# Substitutions in a minibinder against a DUF2867 domain-containing protein

The target is a DUF2867 domain-containing protein from Actinomycetota.

Target sequence: MAHVDYEDYHLVDVPKASDRTAEAWARAVLEDAPESLRRSLRSGWRSLGIRLGPVAGAGVLGWPVRRSDPDVVLLGATSRLGMQGELLIERRPQHLLFATLLQFDSPLARAVWAPIARPHVRVVRHVLEQARARWE

Starting binder sequence: LDLDDLNDDGLSDSEIKKIAKELVSYFKEAFRPYIDDDDDDLDSPAISTFARMKGGDDEEFFVYDNN

Backbone model:
């Protein structure tokens, strides 16, 4: 990704963030979600043309893993709309950072994303709250 | 809609808006149980959110702070 045109960041209180790697946390957020939410996530990504891999593959809920260190996992895919997307999960001592980063390579992608950005933030907050509830 | 057939070099502003509206509708339908006009009922004190979409000069358009 050469530059960032859209970004959202969610800083999540997780007192035991050090107990898992960033990749394990990403799987705990996305792959441990209820089946209906996992279907919604994949349908939403497919509606944006995101090129996902198989659910039972090396990716995280179909997102290719581009980088995986203990503190940071970077998921990345291109979209048929002409954009590039990355999901970044960083573990901090008592927090997780969950980020969505986009580069728009076409006016179509920007036109599609502009009205989606606000609903997308609400969806991600809901996903993260459901995930936190499972860890308690 | 077959996204592989799209060519934005040949799309008019009208065609872009029509395609975008359709795709936005599909996205919102996928998340209908989780997206709703009255969803402010969820209190998320443990999650702080920042969002920005760059359009020449950068502009923040979401900040959620539950502290």
């Amino acid at each position: 990704m050469a530059h960032v045109d859209y970004e959202d960041y969610h800083l999540v209180d997780v007192p035991k963030a050090s107990d898992r790697t960033a990749e394990a946390w990403a799987r705990a957020v996305l792959e441990d979600a209820p089946e209906s939410l996992r279907r919604s996530l994949r349908s939403g990504w497919r509606s944006l043309g995101i090129r996902l891999g198989p659910v039972a593959g090396a990716g995280v809920l179909g997102w290719p893993v581009r980088r995986s260190d203990p503190d940071v996992v970077l998921l990345g895919a291109t979209s048929r709309l002409g954009m590039q997307g990355e999901l970044l999960i960083e573990r901090r001592p008592q927090h997780l950072l969950f980020a969505t980063l986009l580069q728009f390579d076409s006016p179509l992608a920007r036109a599609v994303w502009a009205p989606i950005a606000r609903p997308h933030v609400r969806v991600v907050r809901h996903v993260l709250e459901q995930a936190r509830a499972r860890w308690e | 809609l077959d996204l592989d057939d799209l060519n934005d070099d040949g799309l008019s502003d009208s065609e872009i808006k029509k395609i975008a509206k359709e795709l936005v509708s599909y996205f919102k339908e996928a998340f209908r149980p989780y997206i709703d006009d009255d969803d402010d009922d969820l209190d998320s004190p443990a999650i702080s959110t920042f969002a920005r979409m760059k359009g020449g000069d950068d502009e923040e358009f979401f900040v959620y702070d539950n502290n």

All structures and binding outcomes here are computational predictions, and none has been measured.

## p.Asp41Ile + p.Ser48Arg + p.Phe62Trp

In the binder, Asp41 has no stable target contact, Ser48 pairs its backbone with target Leu11, and Phe62 lies against target Arg118 and Val121. Following these substitutions, the complex shows improved predicted binding, and this mutant becomes the parent sequence.

Ile41 meets target Arg125, His126 and Glu129, Arg48 adds packing against Leu11, and Trp62 extends to Tyr6 and Ala117. Greater surface burial may explain the gain, although the individual contributions are inseparable.

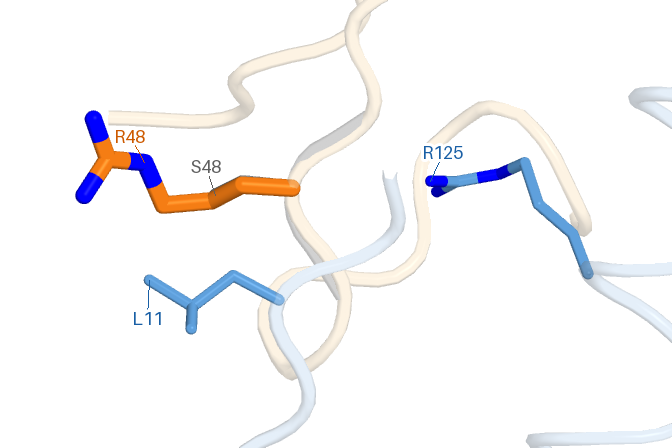
p.Ser48Arg near target Leu11 and Arg125, with the old side chain gray, the new one orange and target residues blue. These views use one predicted model apiece and draw its polar contacts as dashes; only those that persist from model to model count as bonds in the text.

## p.Phe50Trp

Binder Phe50 pairs its backbone with target Tyr9 and rests against that residue. Our model suggests that p.Phe50Trp does not appreciably affect recognition of the target, and the parent sequence stays.

Tryptophan preserves both interactions and reaches target Leu11. The backbone pairing, available to either residue, may matter more than ring size.

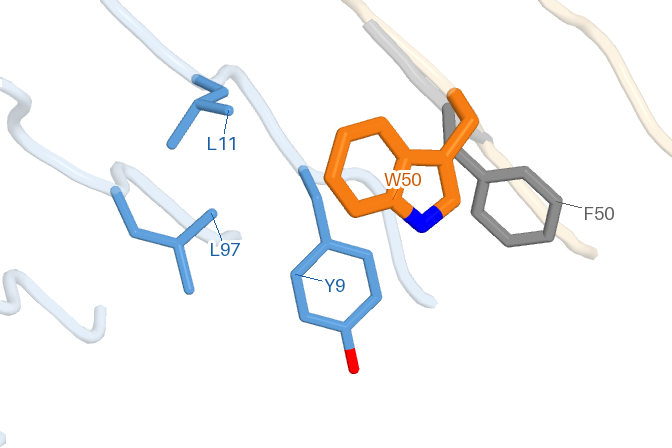
p.Phe50Trp with target Tyr9, Leu11 and Leu97.

## p.Thr49Ile

Binder Thr49 hydrogen-bonds to target His10 and Arg125. Against the target, the p.Thr49Ile mutant is predicted to perform worse than the parent sequence and is discarded.

Isoleucine touches His10, Val121 and Arg125 but lacks the hydroxyl. Nonpolar contact apparently cannot replace hydrogen bonds to these polar partners.

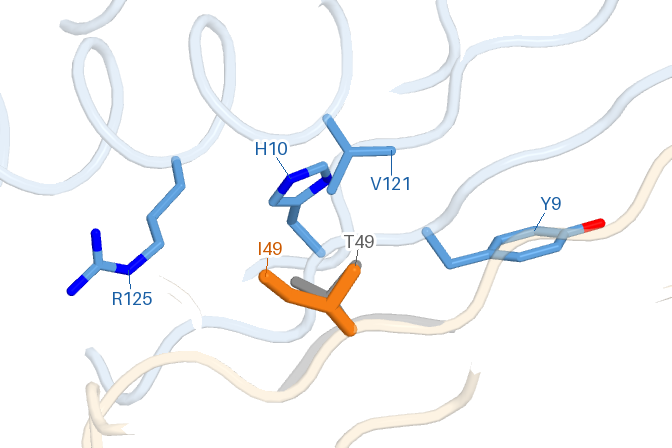
p.Thr49Ile with target Tyr9, His10, Val121 and Arg125.

## p.Leu3Val + p.Ser44Asp + p.Ala51Ile

Binder Leu3 touches target Arg80, Ser44 hydrogen-bonds to target Arg125 and Glu129, and Ala51 abuts target Asp8. As a result of these substitutions, predicted affinity is lost, so none is kept.

Val3 still touches Arg80, and Ile51 meets target Tyr6 and Val121 instead of Asp8. Asp44 forfeits the serine's hydrogen bonds and brings negative charge beside Glu129, making repulsion one plausible cause.

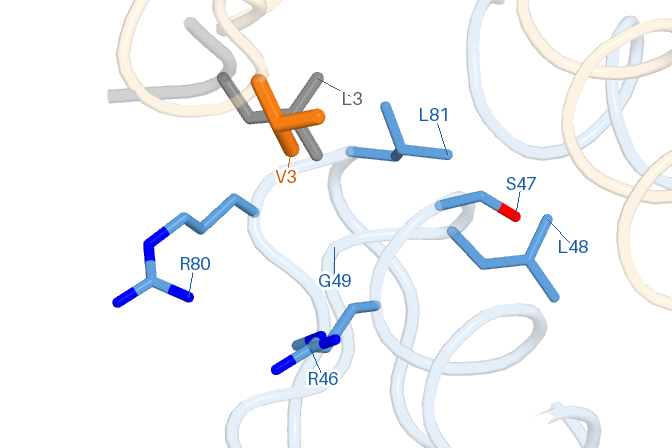
p.Leu3Val with target Leu48, Gly49, Arg80 and Leu81.

## p.Ile47Ala

Binder Ile47 nestles among target Val12, Arg125, Leu128 and Glu129. The p.Ile47Ala mutant performs worse than the parent sequence in the model and is dropped.

Only the backbone hydrogen bond to Arg125 survives. A methyl group probably leaves this pocket between the target's strand and helix underfilled.

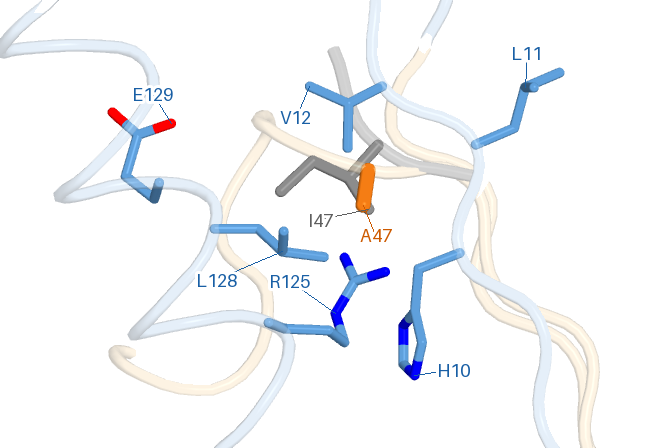
p.Ile47Ala with target Val12, Arg125, Leu128 and Glu129.

## p.Ala51Asn

Binder Ala51, which abuts target Asp8, now changes alone. The prediction is that p.Ala51Asn probably impairs binding, and alanine remains.

Asparagine additionally reaches target Tyr6 and Val121 without gaining a hydrogen bond. As with isoleucine earlier, extra bulk brings no evident benefit, suggesting limited room.

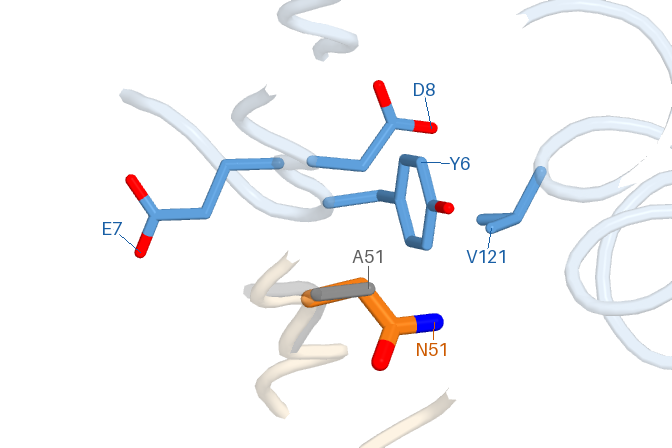
p.Ala51Asn with target Tyr6, Glu7, Asp8 and Val121.

## p.Ala20Phe + p.Ile41Lys

Binder Ala20 faces target Ala111 and Val112, while Ile41 lies along target Arg125, His126 and Glu129. Following these substitutions, the complex shows impaired predicted binding, and the parent sequence stands.

Phe20 reaches target Pro115, but binder Ile16 leaves target Pro107 and Leu108, and Lys41 finds no stable partner. Either a displaced helix or lost packing at position 41 could be responsible.

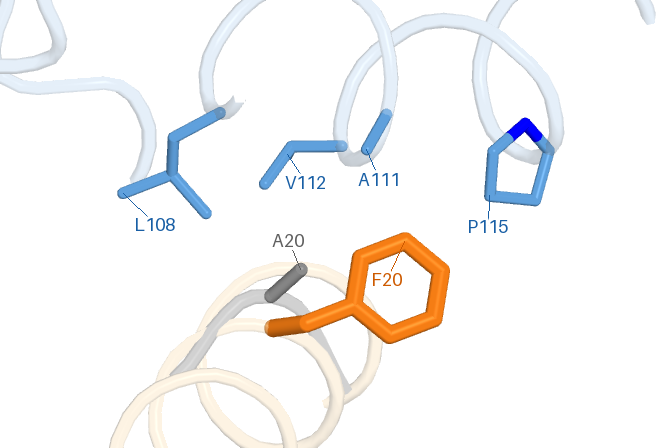
p.Ala20Phe with target Leu108, Ala111, Val112 and Pro115.

## p.Phe31Tyr + p.Leu42Ile + p.Arg52Glu

Binder Phe31 covers target Ser40, Leu41, Gly44 and Val123, Leu42 contacts target Arg122 and Arg125, and Arg52 forms a salt bridge with target Glu7. Our model suggests that this combination hinders recognition, and it is set aside.

Tyr31 adds hydrogen bonds to the target backbone, and Ile42 keeps leucine's contacts. Glu52 confronts Glu7 with like charge, a likely penalty even though binder Lys54 takes over the salt bridge.

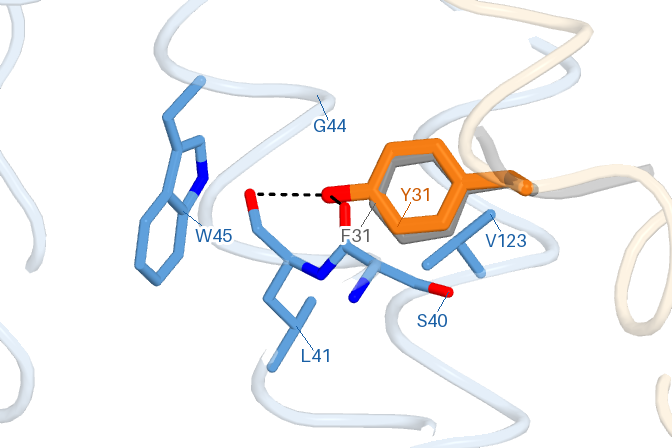
p.Phe31Tyr with target Ser40, Leu41, Gly44 and Val123.

## p.Ala20Trp + p.Ala30Glu

Binder Ala20 faces target Ala111 and Val112, and Ala30 contacts target Ser40 and Ser43. This mutant is computed to perform worse than the parent sequence and goes no further.

Trp20 hydrogen-bonds to the Ala111 backbone and reaches target Pro115, while Glu30 bonds to Ser40 but leaves Ser43. Binder Ile16 again detaches, hinting that large rings at position 20 pry the helices apart, although neither substitution is isolated.

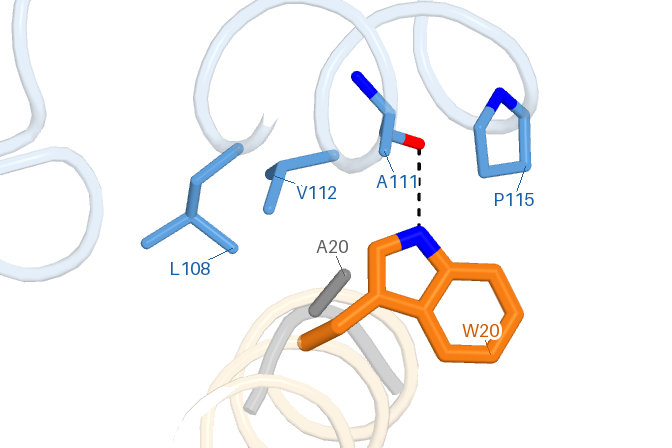
p.Ala20Trp with target Leu108, Ala111, Val112 and Pro115.

## p.Asp8Val

Binder Asp8 lies in a loop without a lasting target contact. As a result of p.Asp8Val, predicted affinity is gained, and the mutant becomes the parent sequence.

Valine settles against target Leu81 and Ser106, and binder Leu11 now meets target Leu108. Replacing a charge with a nonpolar group seems to draw the loop onto this largely hydrophobic patch.

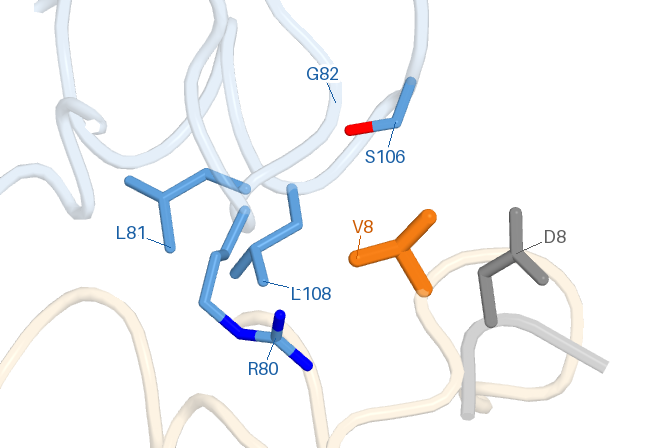
p.Asp8Val with target Arg80, Leu81, Ser106 and Leu108.

## p.Asp65Gly

Binder Asp65, near the C-terminus, also lacks a stable partner. The p.Asp65Gly mutant performs better than the parent sequence in the model and replaces it.

Glycine only grazes target Arg125, which hardly explains the gain. The effect may be indirect, since binder Asp37 and Asp38 acquire hydrogen bonds to target His126 and Arg122, respectively.

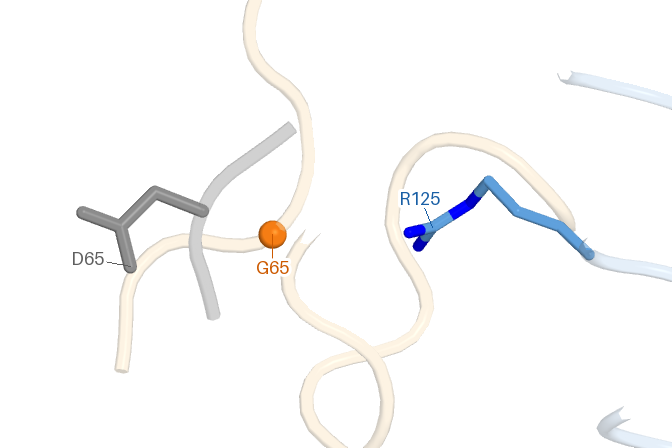
p.Asp65Gly with target Arg125.

## p.Ile16Asn

Binder Ile16, on the first helix, touches target Pro107 and Leu108. According to the model, p.Ile16Asn probably makes little difference to binding, and isoleucine stays.

Asparagine retains only Leu108. This tolerance suggests a peripheral position, so the detachment of Ile16 in earlier mutants may be more symptom than cause.

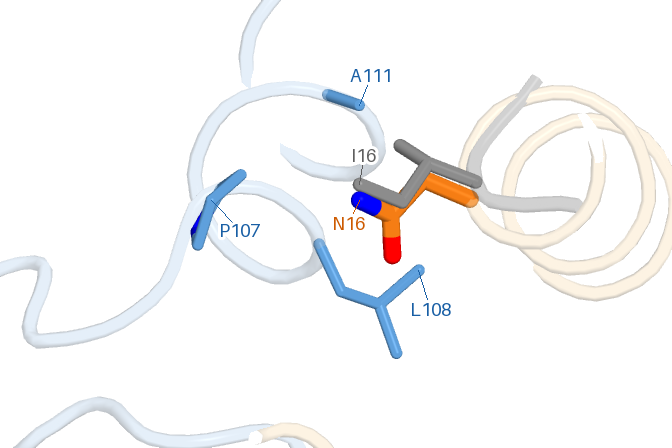
p.Ile16Asn with target Pro107, Leu108 and Ala111.

## p.Leu3Lys + p.Tyr34Ile + p.Leu42Asp

Binder Leu3 touches target Arg80 and Leu81, Tyr34 spans target Leu37 and His126, and Leu42 contacts target Arg122 and Arg125. Following these substitutions, the complex shows severely impaired predicted binding, and all are discarded.

Lys3 disengages, Ile34 exchanges Leu37 for target Val123, and Asp42 trades leucine's contacts for a salt bridge with Arg122. Binder Val8 and Leu11 also leave target Leu81 and Leu108. The combined loss of packing probably outweighs the new ion pairing.

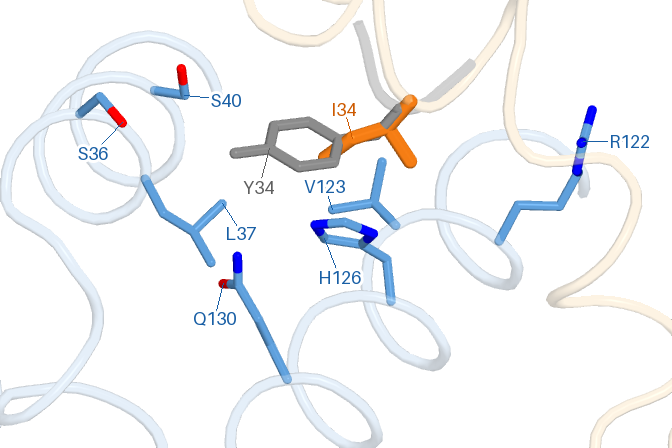
p.Tyr34Ile with target Leu37, Ser40, Val123 and His126.

## p.Ala20Pro + p.Ala51Gly

Binder Ala20 meets target Ala111 and Val112 from a helix, and Ala51 meets target Asp8 from a strand. Our model suggests that this pair greatly hinders recognition, so the parent sequence is retained.

Pro20 adds contact with target Leu108, whereas Gly51 merely brushes target Glu7 and Asp8. Proline disrupts helical hydrogen bonding and glycine loosens strands, so either could destabilize the binding surface.

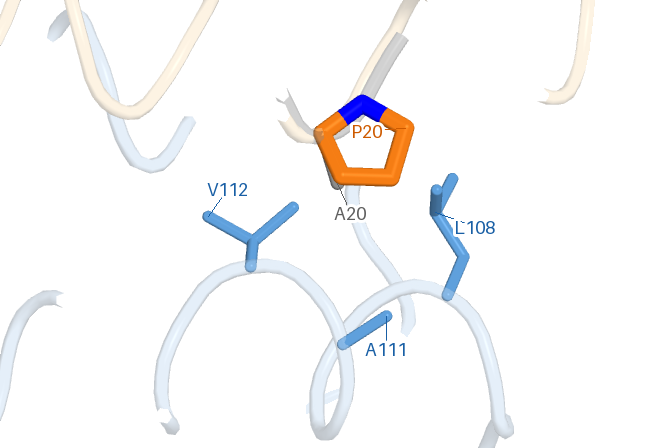
p.Ala20Pro with target Leu108, Ala111 and Val112.

## p.Phe27Trp + p.Phe31Leu

Binder Phe27 sits among target Gly44, Leu48, Ile116 and His120. One turn along, Phe31 covers target Ser40, Leu41, Gly44 and Val123. This mutant is predicted to perform better than the parent sequence and succeeds it.

Trp27 extends to target Pro119 and Val123, while Leu31 keeps only Ser40 and Val123. The smaller leucine may make room for tryptophan between the target's helices, though neither is tested alone.

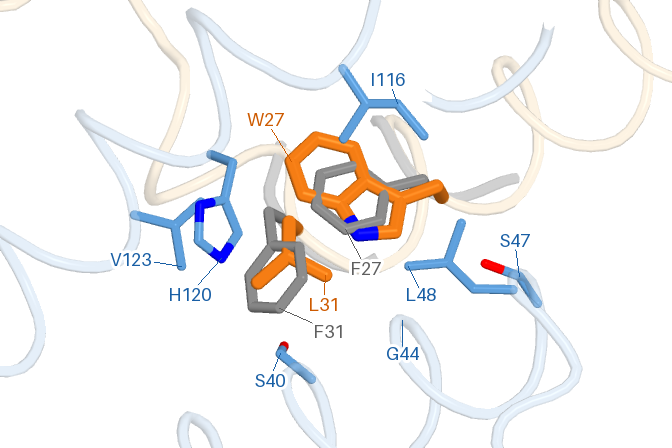
p.Phe27Trp + p.Phe31Leu with target Ser40, Gly44, Leu48, Ile116, His120 and Val123.

## p.Ile35Lys + p.Gly65Ala

Binder Ile35 rests on target Pro119, and Gly65 grazes target Arg125. As a result of these substitutions, predicted affinity is lost, and neither is adopted.

Lys35 only skims target Pro119, Arg122 and Val123, Ala65 remains marginal, and binder Asp39 loses its salt bridge with Arg122. Positive charge near that arginine may be unfavorable, but the removal of glycine could also contribute.

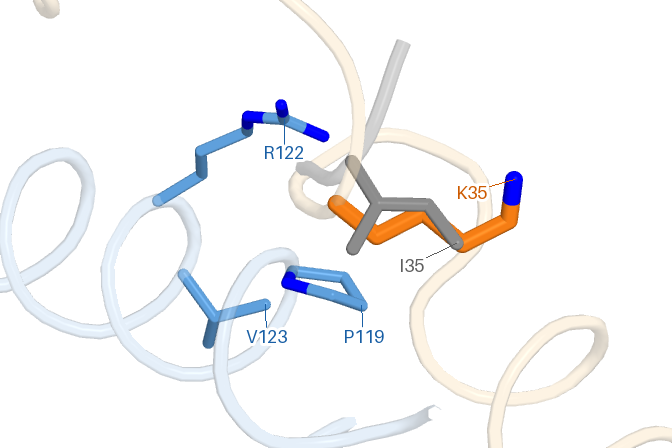
p.Ile35Lys with target Pro119, Arg122 and Val123.

## The resulting design and the target's preferences

The best design carries p.Asp8Val + p.Phe27Trp + p.Phe31Leu + p.Asp41Ile + p.Ser48Arg + p.Phe62Trp + p.Asp65Gly. It is predicted to bind far better than the starting binder, with a confidently modelled interface.

Final binder sequence: LDLDDLNVDGLSDSEIKKIAKELVSYWKEALRPYIDDDDDILDSPAIRTFARMKGGDDEEFWVYGNN

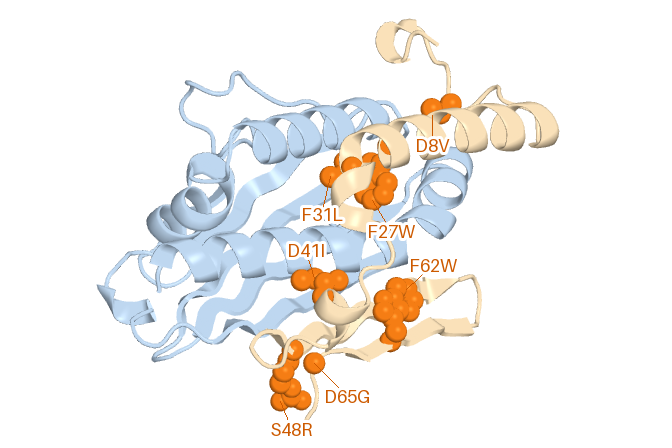
The whole final complex, with the target pale blue, the binder pale orange and side chains differing from the start as orange spheres.

The predictions favor a nonpolar face on the binder's first helix, with small Ala20 against target Ala111 and Val112, Trp27 paired with Leu31 between the target's helices, and Tyr34 and Ile35 retained. They also favor hydrophobic Val8 beside target Leu81, Ile41 along target Arg125 to Glu129, and Ile47 filling the pocket by target Val12 and Leu128.

Where the binder pairs its backbone with target Asp5 to Asp13, the favored side chains are hydrogen-bonding Ser44 and Thr49, compact Ala51, and positive Arg52 opposite target Glu7. Beyond this strand, the favored design has Trp62 over target Tyr6 and Arg118, and glycine at position 65. Binder positions 16 and 50 tolerate the alternatives tried.

Single substitutions argue against truncating binder Ile47, replacing the Thr49 hydroxyl with a nonpolar group, or placing asparagine at position 51. Less certainly, because they occur only in combinations, the predictions disfavor large rings or proline at position 20, glycine at 51, charges at 3, 35, 41 or 42, and acidic residues facing target Glu7 or Glu129.